Researcher: The target is a thioesterase domain-containing protein from Mycolicibacterium mucogenicum.

Target sequence: MASSTLAIEVLQQRYDDAVTATNGLGIAARLLEFSPGRLTVTASLDRFVRPGGTIPGPVQVTLVDGLSWLLLVAHMPEGADAYTTDMSVQFLRAVPLGEVTATLVIERLGSSRAVVTTVIAPLQDPDHAIAHLVLGFALRGNRPSS

Starting minibinder: SNPDDDDDFFYVVVFIDEKGNIEIAVYDDPDLKPLLKVEIDKDGNVYVIYEGERYPAEENEYGVYVAVVPRPR

Predicted complex (target, then binder):
Amino acid sequence: MASSTLAIEVLQQRYDDAVTATNGLGIAARLLEFSPGRLTVTASLDRFVRPGGTIPGPVQVTLVDGLSWLLLVAHMPEGADAYTTDMSVQFLRAVPLGEVTATLVIERLGSSRAVVTTVIAPLQDPDHAIAHLVLGFALRGNRPSS
Amino acid sequence: SNPDDDDDFFYVVVFIDEKGNIEIAVYDDPDLKPLLKVEIDKDGNVYVIYEGERYPAEENEYGVYVAVVPRPR
């Protein structure tokens, strides 16, 4: 059944496989909730901390790009794919140590283009967003059989 | 424009929970959603009904049913 606990386990495995395949580029995340048009995850960016104690803001983009792809293909026919075409990011606050949440929402999923928005916030302080992201995608899906 | 880049169809997503409750979602033109209905036949096949026509909603690897529906002209 769609949107069940089983679906989130399948999504989690798919995401884990994608992270492994990137050989270090992908960022691990735990999927917390999957529902129509929405994906919520938690992740730690602590492994990216610099010697000065800060986490570079742009690593958030890498996290969101992979999760946005997963969210989109889960709403498309078998064999579909999505390719990032543009990104807009507002870095509002420094990335804290510890877990953050990312809440992804499909804003548009047309035949050839999609838009996913994301809010990132500290797990323990969800009202204080640390970044807002808007990612645009080109879609590769199967056309209807004639 | 290029026919492959035209928005000549839209996706309809059908979520069916463990209790059999059905939720229809479309992330294109929000005015399309009220025009859509879902039918499940006795064999469990899922269809999206739009403008009197029936379009199969095929289950993807995540257990989500997706139909490809021609856009209105």

Modeller: Every structure and outcome here is a computational prediction, not an assay result.

Researcher: Is the candidate with D28→G + G63→T expected to keep, gain or lose binding?

Modeller: It is expected to lose a great deal, with no reliable bound arrangement. The binder's loop residue D28 lies lightly against target residues R108 to S111, and its strand residue G63 grazes the target's A2. Removing the acid or crowding the glycine site could each be responsible.

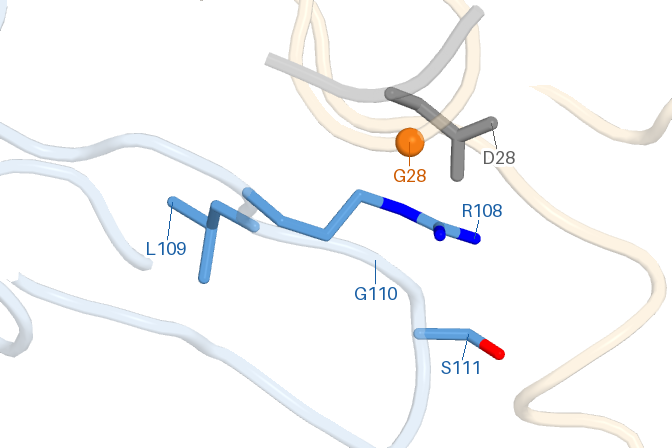
D28→G overlaid on the earlier pose near R108 to S111, with the old side chain gray, the new one orange and target residues blue. The close-ups each come from a single predicted structure, whose polar contacts are dashed; the text follows the consensus of the predictions, so the two can differ.

Researcher: Assume F15→N + D28→N are introduced. Is binding predicted to drop?

Modeller: Yes, steeply, and the binder's placement becomes uncertain. F15, on its first strand, rests against the target's F34, P36 and H75. A small polar amide seems a poor match for those rings, but D28 also loses its charge, so the blame cannot be assigned.

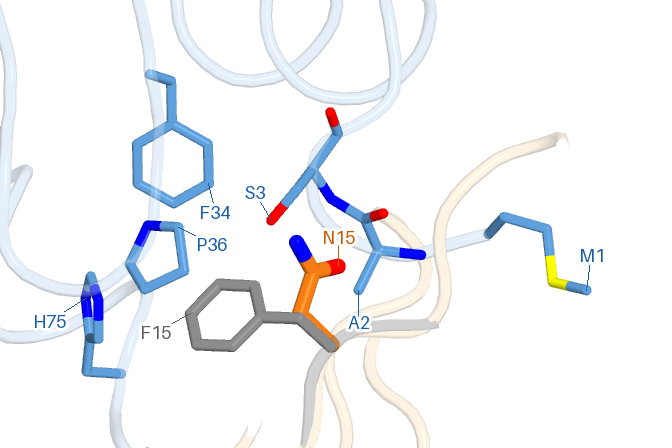
F15→N overlaid on the earlier pose, near the target's F34, P36 and H75.

Researcher: If V14→M is made, does binding suffer?

Modeller: Yes, it is predicted to suffer badly, leaving no dependable pose. The binder's V14 has no lasting contact with the target, so contacts don't explain this. Perhaps the first strand needs a compact, branched residue there to hold its shape.

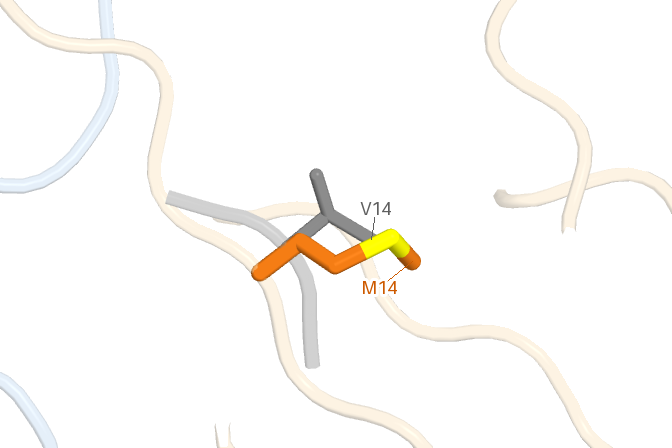
V14→M overlaid on the earlier pose, with no target residue close enough to show.

Researcher: What's the binding verdict on F15→L?

Modeller: Very unfavorable: much weaker predicted binding, and no trustworthy docking. Leucine is still hydrophobic but lacks the broad, flat ring. With the asparagine candidate, this suggests that the target's F34, P36 and H75 need more than a greasy side chain.

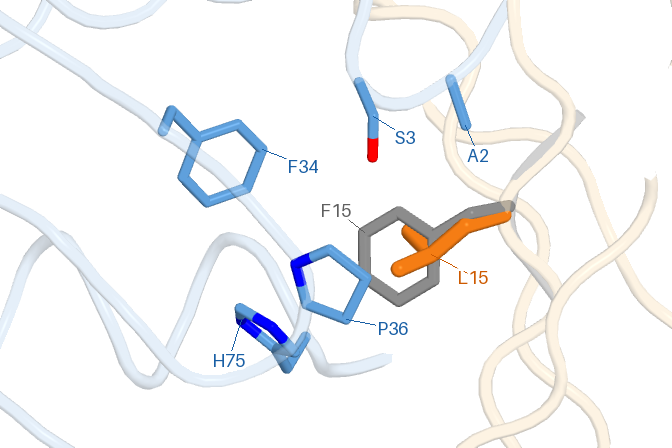
F15→L overlaid on the earlier pose, beside the target's F34, P36 and H75.

Researcher: Is binding better after N60→T, or not?

Modeller: Not. It is predicted to be far worse, with no convincing complex. The binder's strand residue N60 hydrogen-bonds to the target backbone at A74 and M76. Threonine is polar too, but probably too short to bridge the two as the amide does.

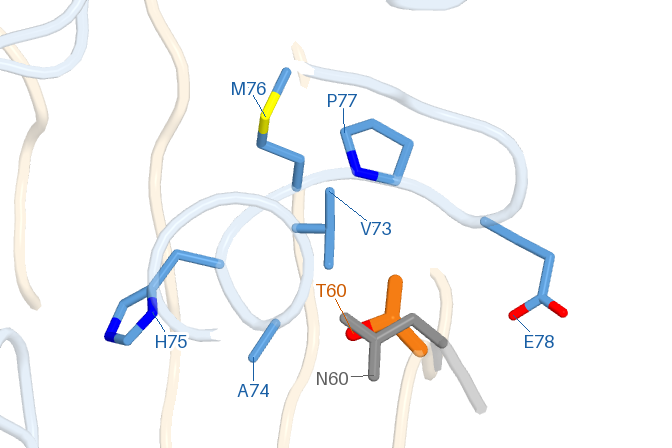
N60→T overlaid on the earlier pose, alongside target residues V73 to E78.

Researcher: Does the P34→D candidate hold onto the target as well as before?

Modeller: Yes, and it is predicted to hold better, so it becomes the running best. In this binder helix, neither proline nor aspartate steadily touches the target. Elsewhere, the binder's D28 gains a backbone hydrogen bond with the target's L109. Any benefit is presumably indirect.

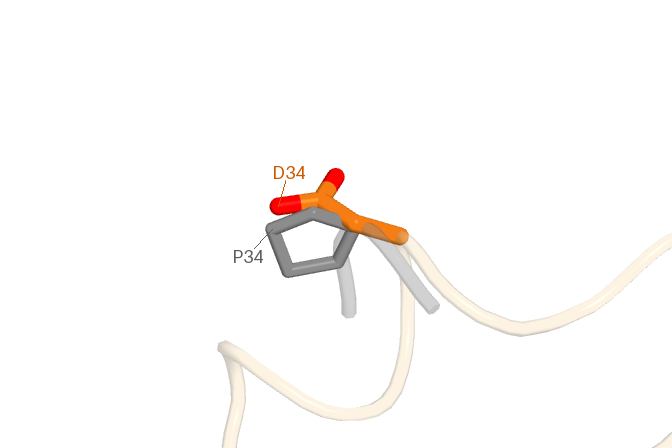
P34→D, with no target residue near enough to draw.

Researcher: Should I expect D28→V to keep, gain or lose binding?

Modeller: Expect a large loss, with no credible pose. In the running best, D28 forms a salt bridge with the target's R108, makes backbone hydrogen bonds to R108 and L109, and touches G110. Valine cannot pair with arginine, and its branching may strain the loop.

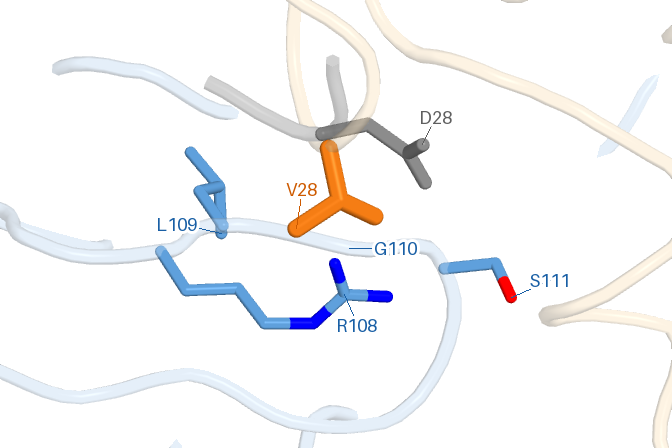
D28→V overlaid on the earlier pose, next to target residues R108 to S111.

Researcher: Assume P3→E is introduced. Is binding predicted to drop?

Modeller: No, it is predicted to stay about level, and the mutation is not kept. Neither residue in the binder's N-terminal loop engages the target consistently. The binder's I16 loses a hydrogen bond to the target's S4, apparently at little cost.

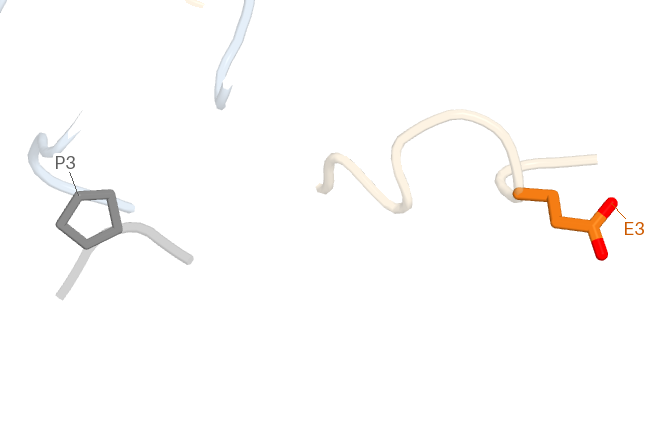
P3→E, with the old binder overlaid on the new pose and no target residue close enough to show.

Researcher: With Y11→W + E61→Q, does binding suffer?

Modeller: Yes, severely, in the prediction. On the first strand, Y11 covers the target's M76 and P77. Tryptophan keeps P77, reaches L109 and S111 and hydrogen-bonds to the G110 backbone, but leaves M76. In the binder's loop, Q61 gives up E61's salt bridge to the target's R14. Either loss might outweigh the new contacts.

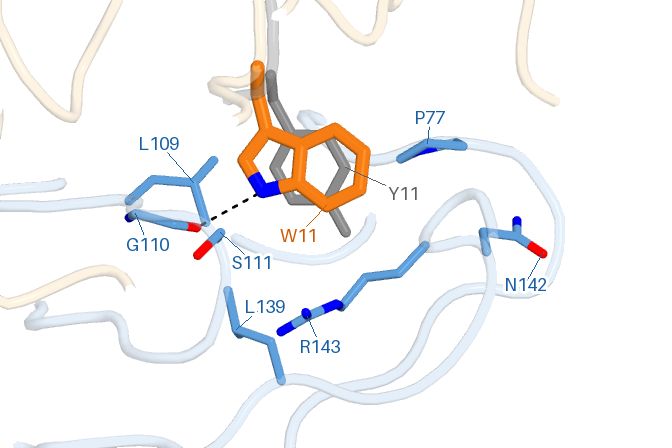
Y11→W among the target's P77, L109, G110 and S111.

Researcher: What's the verdict on V13→Q + Y50→F?

Modeller: Favorable: stronger predicted binding, and both mutations join the running best. On the first strand, Q13 retains valine's contact with the target's H75 and adds a hydrogen bond to its backbone. Strand position 50 stays off the interface. The binder's D7 gains a salt bridge to the target's R143, while D28 loses its bridge to R108. The glutamine's reach is a plausible explanation, but neither mutation appears alone.

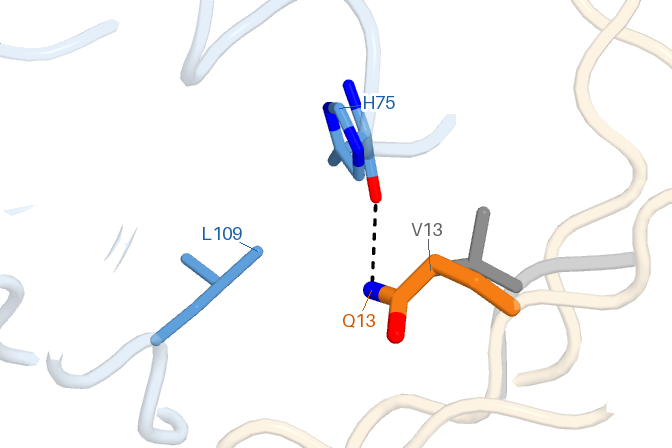
V13→Q beside the target's H75 and L109.

Researcher: Is binding better after D28→N by itself, or not?

Modeller: Not. The prediction is far worse. N28 still touches the target's G110 and adds a hydrogen bond to R108, while the binder's D7 loses its salt bridge to R143. As the two side chains are similar in shape, the negative charge may matter even without a steady salt bridge.

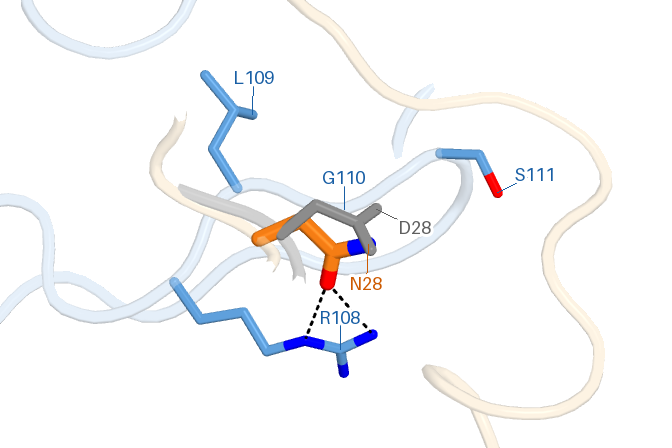
D28→N next to the target's R108, L109, G110 and S111.

Researcher: Does V66→L hold onto the target as well as before?

Modeller: No, it is predicted to hold less well. The binder's strand residue V66 sits against the target's M76 and P77. Leucine also reaches H75, but the binder's Y11 loses M76 and Q13 stops nestling against H75. The longer side chain seems to crowd its neighbours.

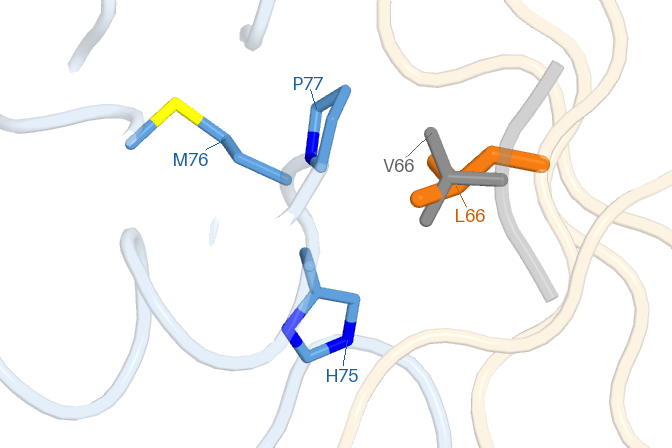
V66→L against the target's H75, M76 and P77.

Researcher: Is D28→Y expected to keep, gain or lose binding?

Modeller: It is expected to lose binding, though less than with asparagine. Y28 keeps the target's G110 and makes a backbone hydrogen bond with L109, but the binder's I16 loses contacts with target residues A2 to S4. The ring may partly offset the missing charge.

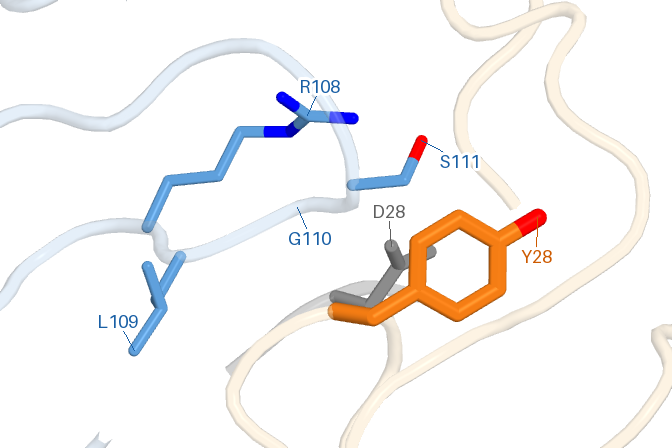
D28→Y beside target residues R108 to S111.

Researcher: Assume S1→Y + E59→S are introduced. Is binding predicted to drop?

Modeller: Yes, sharply. The binder's first residue stays clear of the target, and strand position 59 goes from brushing the target's S3 and S4 to brushing E78. These faint contacts don't explain the drop, although elsewhere the binder's I16 loses its backbone pairing with S4.

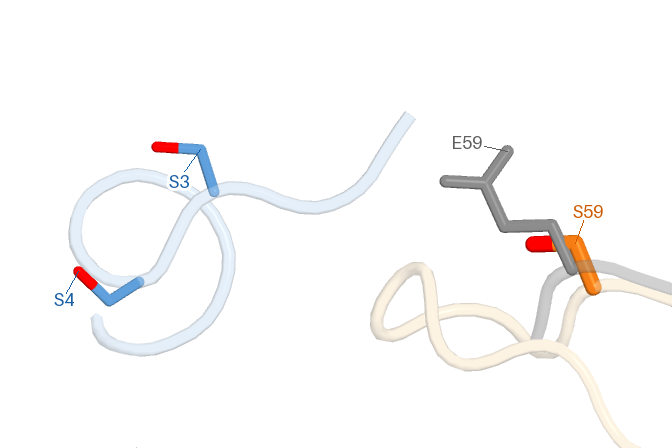
E59→S near the target's S3 and S4.

Researcher: If E61→I + V64→T are made, does binding suffer?

Modeller: Yes, it is predicted to suffer. I61 touches the target's V10 and E78 but cannot form the salt bridge to R14. On the adjoining strand, T64 trades valine's hydrophobic contact with the target's F34 for a hydrogen bond to the A74 backbone. Both candidates lacking E61 decline, which hints that its charge helps, but each carries a second mutation.

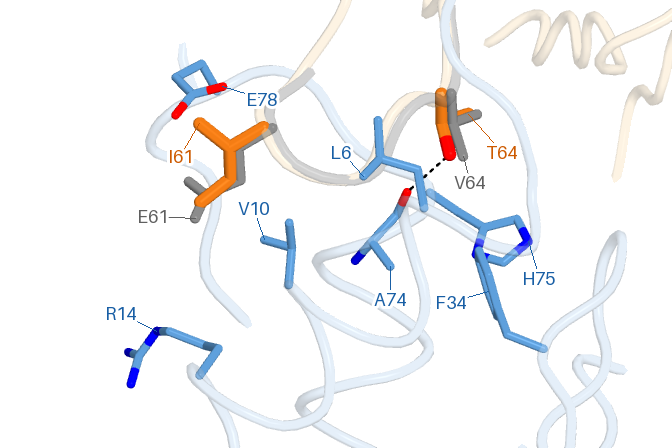
E61→I + V64→T among the target's V10, R14, F34, A74 and E78.

Researcher: What's the binding verdict on Y62→R?

Modeller: Strongly unfavorable: much weaker predicted binding. The binder's loop residue Y62 lies against the target's V10, L11, R14 and A74, hydrogen-bonding to R14 and, through its backbone, to A7. Arginine loses V10 and those bonds, and puts a positive charge beside R14. Repulsion and poorer hydrophobic fit probably both contribute.

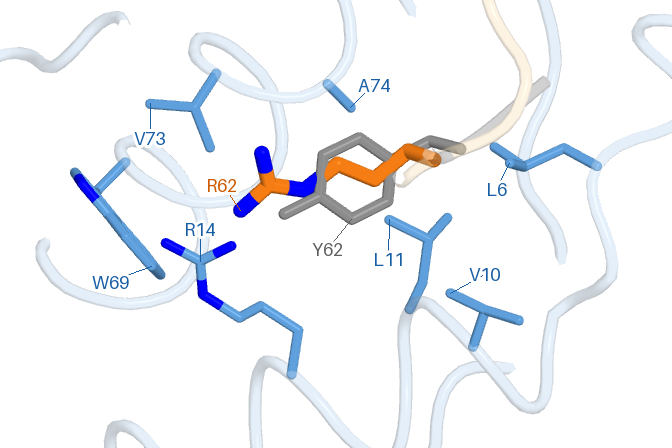
Y62→R near the target's V10, L11, R14 and A74.

Researcher: Is binding better after F9→Y + Y62→F, or not?

Modeller: Not better; it is predicted to be about unchanged, so neither is kept. F62 loses the hydrogen bonds but retains the ring's contacts and adds the target's L70 and V73. On the first strand, F9 rests against the target's S111, R143 and P144, whereas Y9 only skims S111 and R143. The ring at 62 seems more important than its hydroxyl, though the mutations could offset each other.

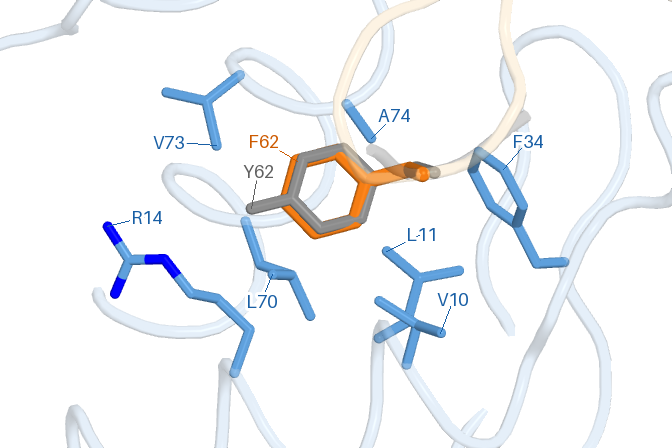
Y62→F among the target's V10, L11, R14, L70, V73 and A74.

Researcher: Does F9→R + Y65→L hold onto the target as well as before?

Modeller: No, its predicted hold is weaker, and the pose shifts. R9 hardly meets the target's S111 and R143, where its positive charge may be unwelcome. The binder's strand residue Y65 touches the target's S4 and hydrogen-bonds to the S3 backbone, and leucine does neither. Either mutation could account for the decline.

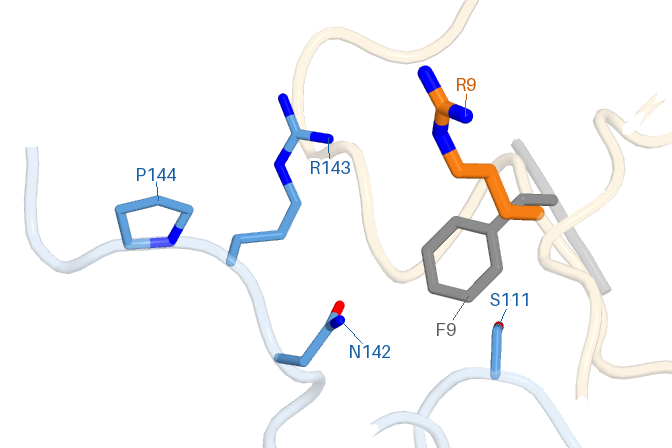
F9→R near the target's S111, N142, R143 and P144.

Researcher: Which design is best overall?

Modeller: The one carrying V13→Q + P34→D + Y50→F, predicted to bind far better than the start, with a confidently modelled interface.

Final sequence: SNPDDDDDFFYVQVFIDEKGNIEIAVYDDPDLKDLLKVEIDKDGNVYVIFEGERYPAEENEYGVYVAVVPRPR

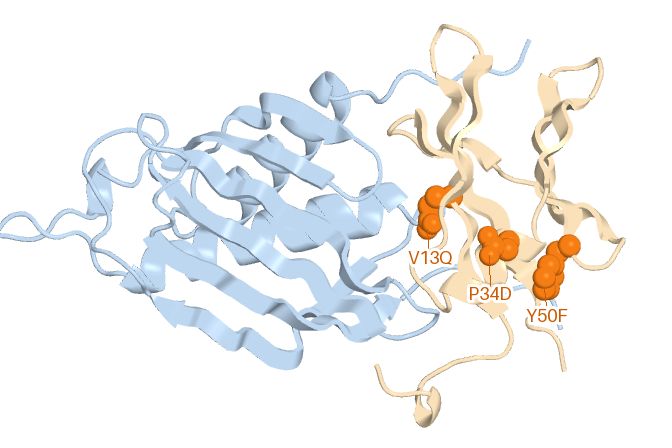
The final complex, with the target pale blue, the binder pale orange and side chains that differ from the start as orange spheres.

Researcher: What does this target want from a binder?

Modeller: The predictions favor aromatic rings at binder position 15, against the target's P36, and at 62, against V10, L11 and A74. They favor N60 for bonding to the target backbone at A74 and M76, and possibly Q13 for H75. Compact V66 suits M76 and P77, alongside Y11. Binder residues F9, Y27, V64 and Y65 also carry contacts, though none is varied alone.

Acids appear to suit this arginine-bearing surface: D28 near the target's R108 and, less certainly, E61 at R14 and D7 at R143. Away from the interface, the predictions favor D34 and V14 in the binder.

They argue against replacing D28, shrinking F15 or N60, lengthening V66 and placing a positive charge beside the target's R14. A new contact is no guarantee of better predicted binding, especially when it displaces existing ones.